Shaping an antibody against a HicA family toxin

A tryptophan closes the chain of the target, a type II toxin-antitoxin system HicA family toxin from Bacillota, and offers an antibody a broad aromatic surface. It shares the site with several phenylalanines on helices and loops. The structures and binding outcomes that follow are all predictions, with no experimental measurement behind them.

The target sequence is: MTTDPMEKDVLEGILERKGFTHLNVRKHGNHLVIYSVEDDEKVNRARLTKVTAQYYQLGMADHRGKWESTPFRGTMDEMVTLLTNDFAFALAPW

The starting antibody Fv is: VH: QVQLVQSGAEVKKPGASVKVSCKAFGYTFTDYGIHWVRQAPGQGLEWVGWIISLTGYTNYAQKFQGRVTMTRDTSISTAYMELSRLRSDDTAVYYCARFTGVHGSLAIWGQGTMVTVSS VL: DIQMTQSPSSVSASVGDRVTIACRASESVKKALNWYQQRPGKAPQLLIYAASRLQSGVPSRFSGSGSGTDFTLTINSLQPEDFATYYCQQQYGFTLTFGGGTKLEIK

Here is the predicted structure of the unmutated complex.
Amino acid sequence: MTTDPMEKDVLEGILERKGFTHLNVRKHGNHLVIYSVEDDEKVNRARLTKVTAQYYQLGMADHRGKWESTPFRGTMDEMVTLLTNDFAFALAPW
Amino acid sequence: QVQLVQSGAEVKKPGASVKVSCKAFGYTFTDYGIHWVRQAPGQGLEWVGWIISLTGYTNYAQKFQGRVTMTRDTSISTAYMELSRLRSDDTAVYYCARFTGVHGSLAIWGQGTMVTVSS
Amino acid sequence: DIQMTQSPSSVSASVGDRVTIACRASESVKKALNWYQQRPGKAPQLLIYAASRLQSGVPSRFSGSGSGTDFTLTINSLQPEDFATYYCQQQYGFTLTFGGGTKLEIK
Repeated sequence: MTTDPMEKDVLEGILERKGFTHLNVRKHGNHLVIYSVEDDEKVNRARLTKVTAQYYQLGMADHRGKWESTPFRGTMDEMVTLLTNDFAFALAPW
Repeated sequence: QVQLVQSGAEVKKPGASVKVSCKAFGYTFTDYGIHWVRQAPGQGLEWVGWIISLTGYTNYAQKFQGRVTMTRDTSISTAYMELSRLRSDDTAVYYCARFTGVHGSLAIWGQGTMVTVSS
Repeated sequence: DIQMTQSPSSVSASVGDRVTIACRASESVKKALNWYQQRPGKAPQLLIYAASRLQSGVPSRFSGSGSGTDFTLTINSLQPEDFATYYCQQQYGFTLTFGGGTKLEIK
């Protein structure tokens, strides 16, 4: 299952409204990848992997760019809430 | 106003366990995770791990994997760190800490809990 | 885990001096590097986040620089309250690693 271009814009909008204006979203297959741009380099921070039409799985990038899956699944709003509340330290602006 | 208040000093023998508490005040406890950092006498800071206060999900430094357990009780806004099979080199001040705001750096620290492990 | 190496382990200086403390990461942490001040008997206090950004309430005589693996903390015009131990800390990803610390002592 692939992601919709509208989903990218929705996710970016939610992050912006929550004060994460340094984060960008790109579509990559069934992933919505959240990244920042540091010294003209894209740095992956987190991703939402589409499981069904309405459900995503949260993943996080480690320091080597490897994806670590989390046990968390939910709607886009639920996953962004978890990211911006519990994982905010991993998303902080540099 | 925002503060973290830790349990009192503990003296333990090698092989025992210790459980340190960290009570949160001045914010919604489930909004932020709790990090644990220790400092042996005369030594530097060492990250132990963290717990997501809302879900209970944990991530531990590799050095402590298998010996540390972090839990929380959201009904009393309290996080816990339990360290088992204590050794003398576990003697340290144990801090809980919370990040602040969008920039996510550890700006809010508890007062520390001295744990002494002696034969 | 990413290892953080601080140098020097201690430095002796006078009020009014300029002091520079170095921190090196074993792998690139981009700008995900924080600096803390710890006075004796107290919990650490955040000084600088994201390599160069001052935490609210921190005097402008503190500055940070660097990216990737090499970072510096600079204190211009040292004040009596600045005699403390300083730690760098990386937070690239989900693990946090502290440097060994630099003790700043009055000369």

Residues are numbered sequentially along each chain, without an antibody numbering scheme. At the start, heavy-chain H35, W50 and F99 and light-chain F94 and L96 surround target F89. The second heavy-chain loop covers target F72, while the light chain meets the terminal tryptophan, W94. Each design is built on the best one so far, called the reference, and compared with it.

Heavy-chain H35->L is predicted to bind worse than the starting antibody. The histidine rests against target F89, and with leucine the complex has no reliable pose. A flat, partly polar ring may suit this position better than a branched aliphatic group.

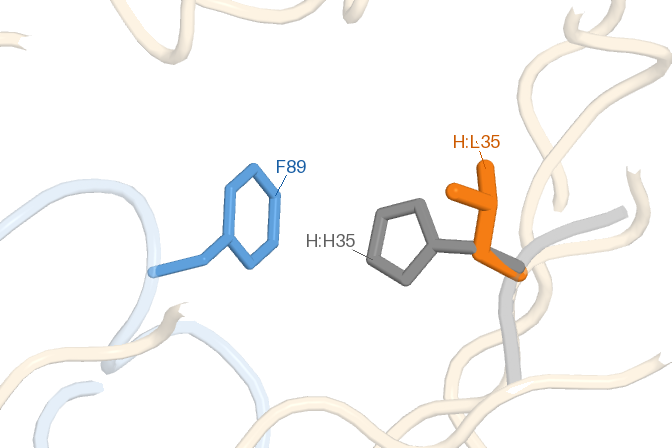
Heavy-chain H35->L beside target F89, with the old side chain gray, the new one orange and the target blue. These views use one predicted model apiece and draw its polar contacts as dashes; the text goes by what most predictions agree on, which may be fewer bonds.

Heavy-chain F99->Y + light-chain Y92->R is predicted to be tolerated, without gain, so the reference stays. The new tyrosine keeps the contacts with target A88 and F89 and adds hydrogen bonds to the backbone of N85 and D86. The arginine still meets target H63 and W94 but loses V43. The two effects may cancel, or both may be small.

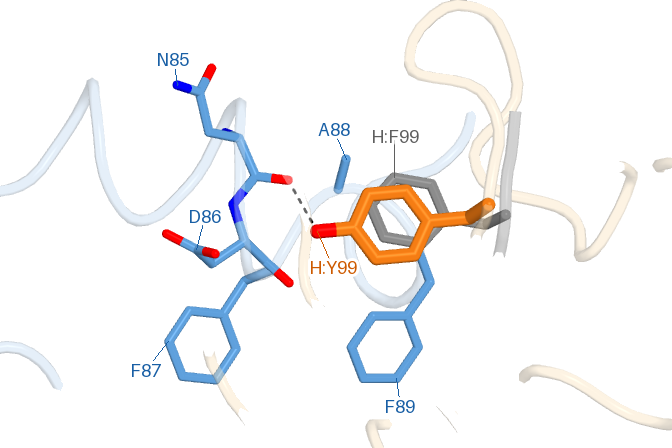
Heavy-chain F99->Y with target N85 through F89.

With heavy-chain V102->K, the modelled interaction is about unchanged, and valine is retained. Valine lies against target F20 and P93, which lysine only grazes, and some contacts with target A88 and F89 disappear elsewhere. The contacts do not explain why these losses cost so little.

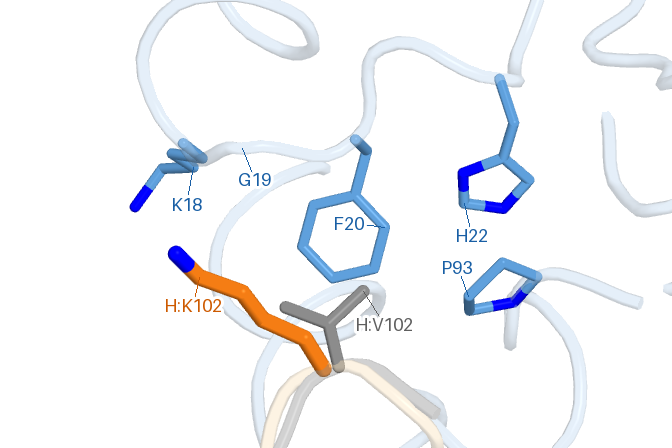
Heavy-chain V102->K near target G19, F20 and P93.

Heavy-chain F99->D is predicted to bind far worse. The ring that covered target A88 and F89 is gone, and no dependable pose remains. A likely reason is that a short, charged carboxylate is costly to bury beside nonpolar groups, especially near the acidic target D86.

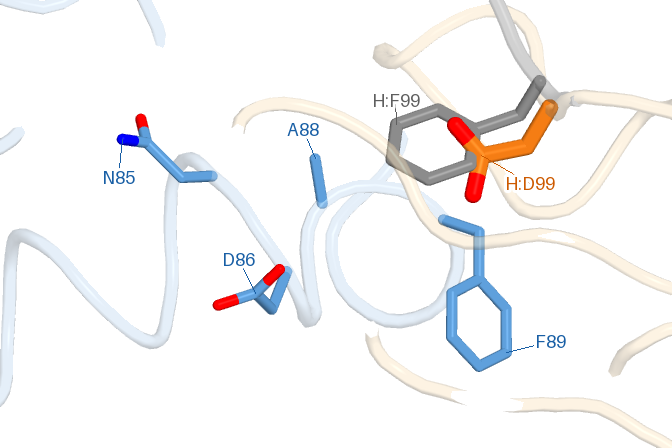
Heavy-chain F99->D laid onto the reference pose, with target N85, D86, A88 and F89.

Light-chain K31->R + A32->F comes out far behind in the prediction. Both original residues touch target W94, and the lysine forms a salt bridge with target D39. The variant cannot be placed with confidence. Since arginine preserves the charge, crowding by phenylalanine is a plausible cause, although neither mutation is tested alone.

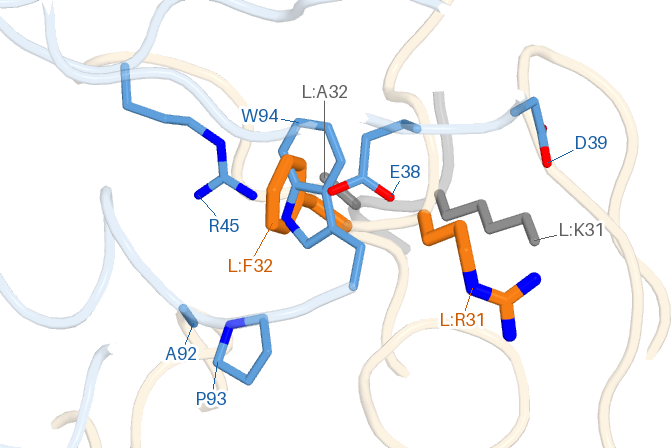
Light-chain K31->R + A32->F laid onto the reference pose, near target D39, P93 and W94.

Heavy-chain F99->L + light-chain Y92->T is predicted to bind better and becomes the reference. Leucine sits against target D86 instead of A88 and F89, while threonine gives up target V43, H63 and W94 and merely brushes F89. The whole antibody shifts: heavy-chain H35 and W50 leave target F89, heavy-chain D31 and Y32 engage target N85, and heavy-chain L54 reaches target E78. The benefit may come from this new seating along the helix, and cannot be assigned to either mutation.

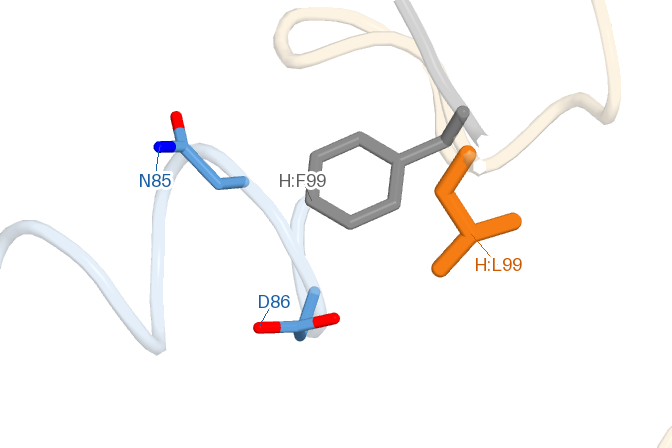
Heavy-chain F99->L with target N85 and D86, the old antibody laid onto the new pose.

The modelled interaction gets weaker with heavy-chain Y57->M + G101->S. Methionine covers target P71 and F72 as tyrosine did, and serine, like glycine, only skims target T84 and A88. A more flexible side chain at 57 or a less adaptable backbone at 101 could be responsible, but the contacts do not settle it.

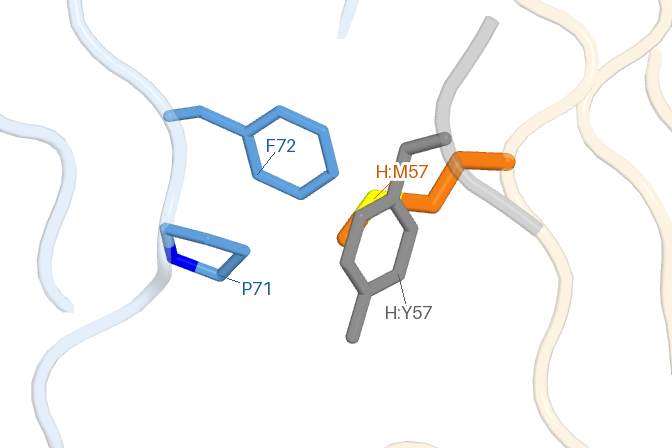
Heavy-chain Y57->M beside target P71 and F72.

Heavy-chain I52->A + light-chain G93->P is predicted to be damaging. Isoleucine fits among target F72, L82 and F87, whereas alanine reaches none of them. Proline finds target M60 and D62, and the pose moves. These additions probably fail to replace the lost hydrophobic packing, though proline may also strain its loop.

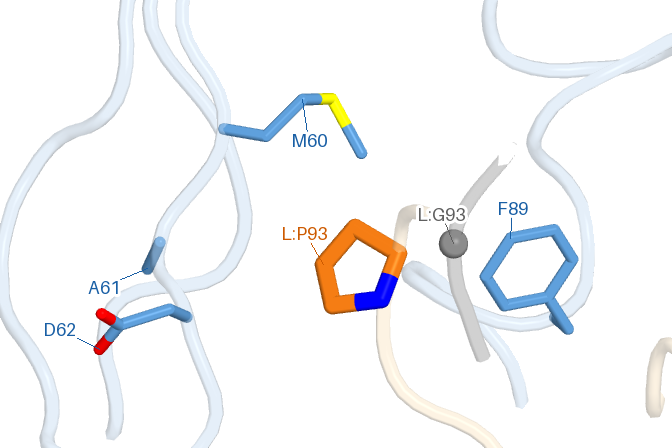
Light-chain G93->P with target M60, A61, D62 and F89.

Heavy-chain L99->Y + light-chain F94->L comes out behind in the prediction. Tyrosine meets target D86 just as leucine did. On the light chain, phenylalanine spans target F72 and F87, but its replacement reaches only F87. This suggests a cost for losing the ring, without clearing the heavy-chain mutation.

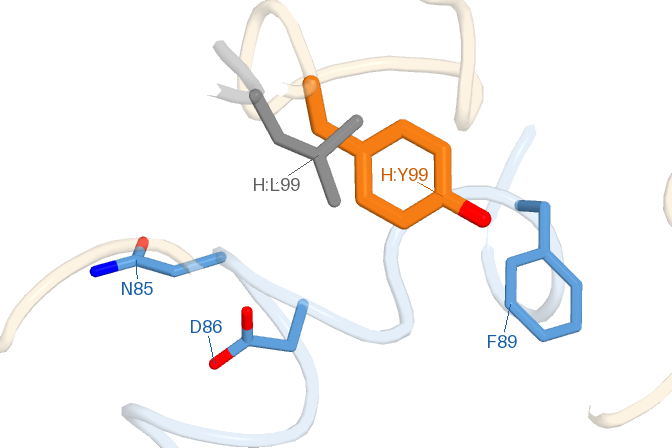
Heavy-chain L99->Y near target N85, D86 and F89.

Heavy-chain Y57->F + light-chain F94->L is predicted to bind worse. Removing the tyrosine hydroxyl preserves packing against target P71 and F72, while the light-chain leucine again loses target F72. Seeing the same loss with a different partner mutation strengthens the inference that light-chain 94 prefers an aromatic ring.

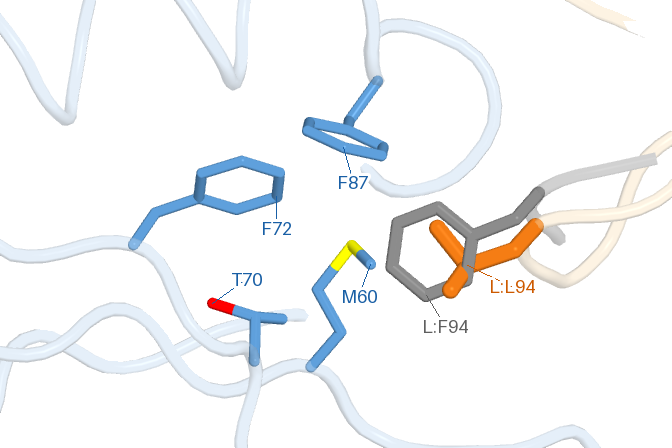
Light-chain F94->L among target M60, T70, F72 and F87.

Heavy-chain G33->Q + light-chain Q91->I weakens the modelled interaction. Glycine uses its own backbone to hydrogen-bond with target D86; glutamine bonds to that residue's backbone instead. Isoleucine keeps the contact with target F89. The pose shifts, and heavy-chain D31 and Y32 lose target N85, perhaps because a side chain at 33 needs room.

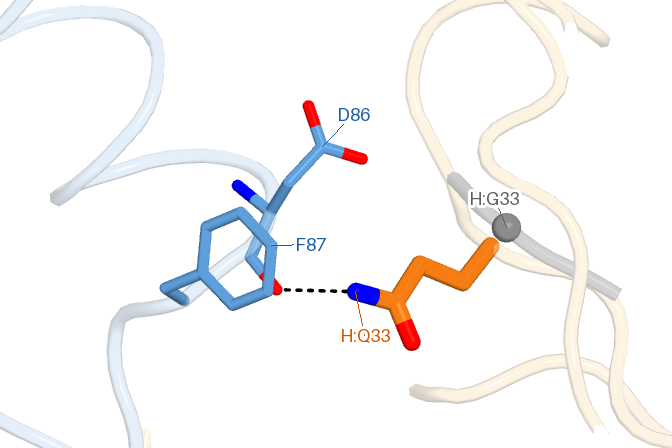
Heavy-chain G33->Q with target D86 and F87, the old antibody laid onto the new pose.

Heavy-chain L99->K comes out about level in the prediction, so leucine stays. Lysine keeps the packing against target D86 and adds a hydrogen bond to its backbone. Its long hydrocarbon stem can probably stand in for leucine, while the new bond may only repay the cost of taking water away from the charged tip.

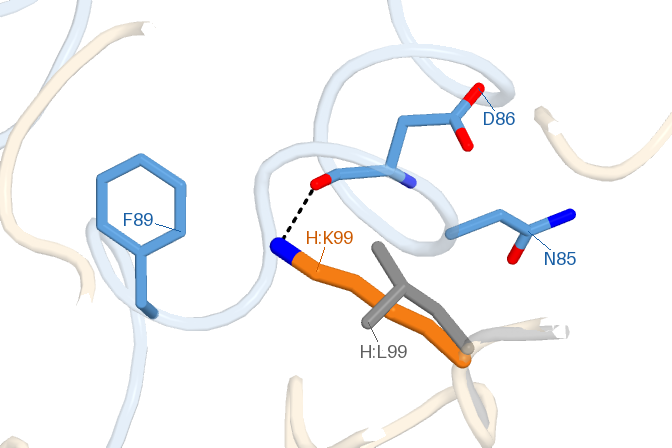
Heavy-chain L99->K beside target N85, D86 and F89.

Heavy-chain G33->S + light-chain T92->V is predicted to be damaging. Serine preserves the backbone hydrogen bond to target D86, and valine, like threonine, scarcely reaches target F89. The contacts offer no explanation, although both designs that replace this glycine have fallen behind.

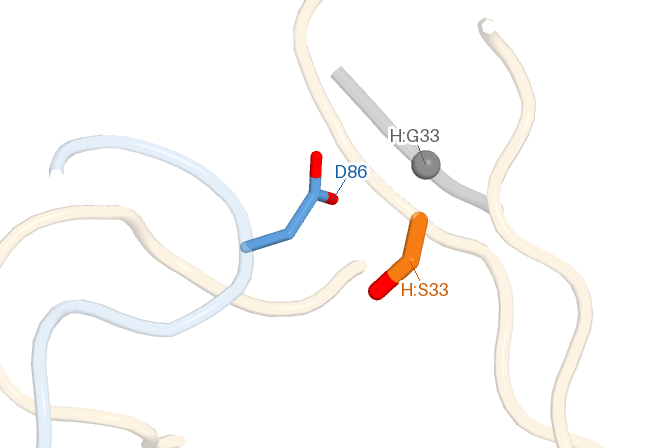
Heavy-chain G33->S next to target D86.

The modelled interaction gets stronger with heavy-chain T55->F + light-chain T92->Y, and both mutations pass into the reference. Neither threonine makes much contact. Phenylalanine now lies against target M79 and L82, while the restored tyrosine meets target W94, as light-chain A32 does once more. Each large ring covers nonpolar surface that threonine did not reach, so either or both may supply the gain.

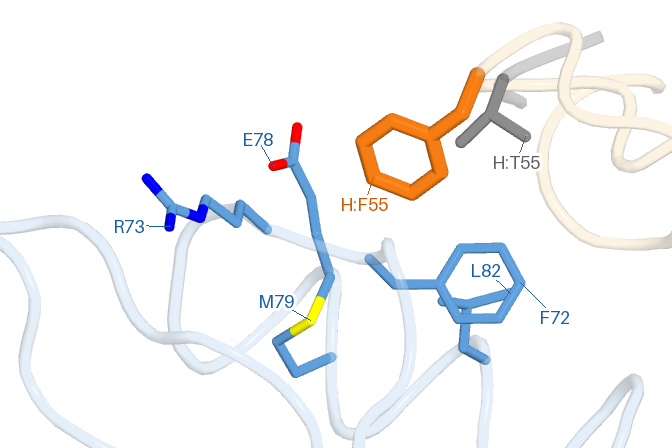
Heavy-chain T55->F with target F72, E78, M79 and L82.

Heavy-chain L99->N + light-chain E27->D is predicted to bind far worse. Asparagine trades packing against target D86 for hydrogen bonds to the backbone of N85 and D86. The glutamate has no stable contact in this reference, and aspartate only grazes target H63. Together with the earlier aspartate at heavy-chain 99, this suggests that short polar side chains suit that position poorly, though the light-chain mutation may contribute.

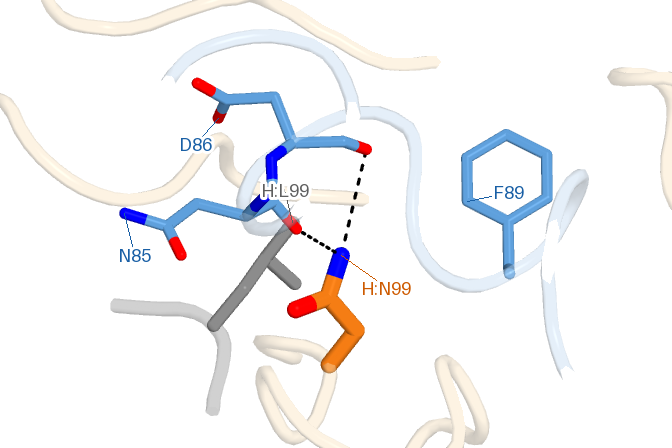
Heavy-chain L99->N near target N85, D86 and F89.

Light-chain G93->Y + F94->I comes out far behind in the prediction. Tyrosine gains target H63, while isoleucine keeps target F87 and exchanges M60 for F89. Heavy-chain L54 also loses target E78. These modest changes hardly account for so large a drop; replacing a flexible glycine and its aromatic neighbour together may distort the loop.

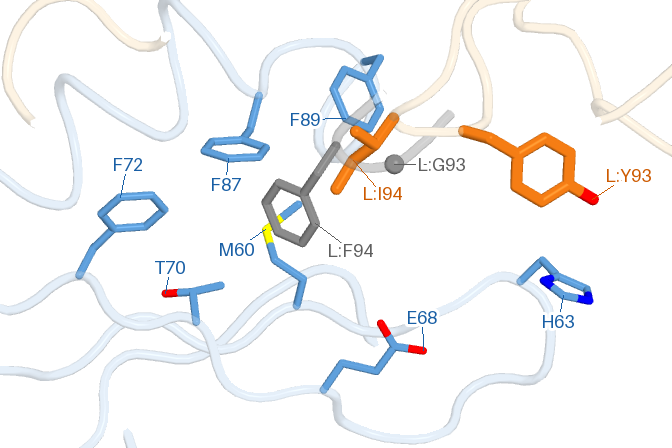
Light-chain G93->Y + F94->I with target M60, H63, F87 and F89.

Heavy-chain Y32->L + Y57->F makes the modelled interaction much weaker. In the reference, heavy-chain Y32 rests on target N85, and heavy-chain Y57 covers target P71 and F72 while hydrogen-bonding to the P71 backbone. The variant yields no trustworthy pose, so this design cannot separate the loss of the ring at 32 from that of the hydroxyl at 57.

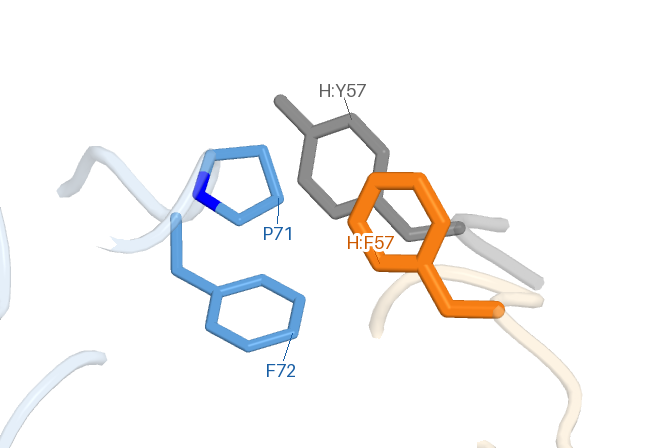
Heavy-chain Y57->F beside target P71 and F72.

Heavy-chain Y57->V is predicted to be advantageous and becomes the reference. Valine keeps the packing against target P71 and F72 without the hydrogen bond, so neither ring nor hydroxyl is required here. A compact, branched side chain may simply fit better. This also points suspicion toward heavy-chain Y32->L in the preceding design, without proving it responsible.

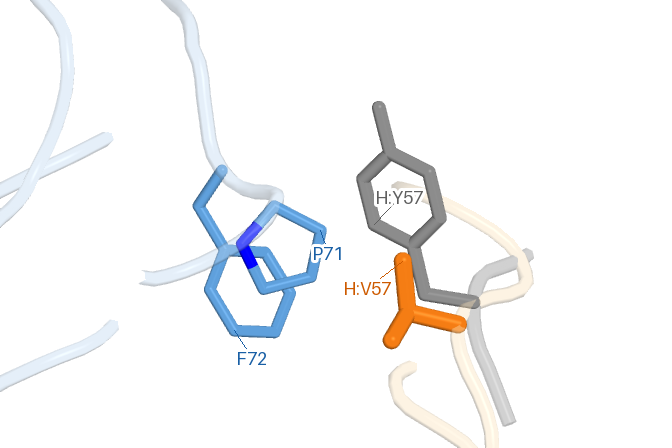
Heavy-chain Y57->V beside target P71 and F72.

This design is the best of the series and is predicted to bind far better than the start, with a confidently modelled interface. It carries heavy-chain T55->F + Y57->V + F99->L, light-chain 92 having returned to its original tyrosine.

Its sequence is: VH: QVQLVQSGAEVKKPGASVKVSCKAFGYTFTDYGIHWVRQAPGQGLEWVGWIISLFGVTNYAQKFQGRVTMTRDTSISTAYMELSRLRSDDTAVYYCARLTGVHGSLAIWGQGTMVTVSS VL: DIQMTQSPSSVSASVGDRVTIACRASESVKKALNWYQQRPGKAPQLLIYAASRLQSGVPSRFSGSGSGTDFTLTINSLQPEDFATYYCQQQYGFTLTFGGGTKLEIK

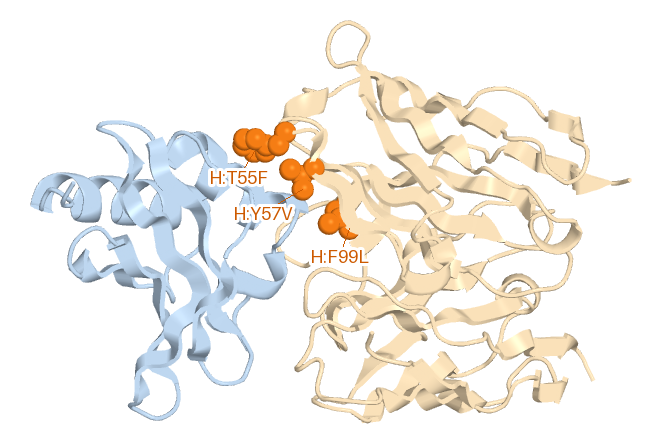
The whole final complex, with the target pale blue, the antibody pale orange and the side chains that differ from the start as orange spheres.

Against this target, the predictions favor hydrophobic cover for the patch formed by P71, F72, M79, L82 and F87. Heavy-chain W50 and I52 supply it together with an aromatic residue at 55 and a compact valine at 57. Target N85 and D86 are met by heavy-chain D31, Y32 and G33, partly through backbone hydrogen bonds, and by heavy-chain 99, where leucine or the long stem of lysine serves about equally. On the light chain, the favored arrangement has phenylalanine at 94 against target M60, F87 and F89, with a small A32 and an aromatic Y92 beside target W94.

The predictions argue most directly against aspartate at heavy-chain 99 and leucine at heavy-chain 35. With less certainty, because the mutations come in pairs, they also discourage asparagine at heavy-chain 99, a side chain at heavy-chain 33, trimming heavy-chain I52, bulk at light-chain 32, replacing light-chain G93, and removing the ring from heavy-chain 32 or light-chain 94. Overall, they favor well-fitted nonpolar packing over additional hydrogen bonds.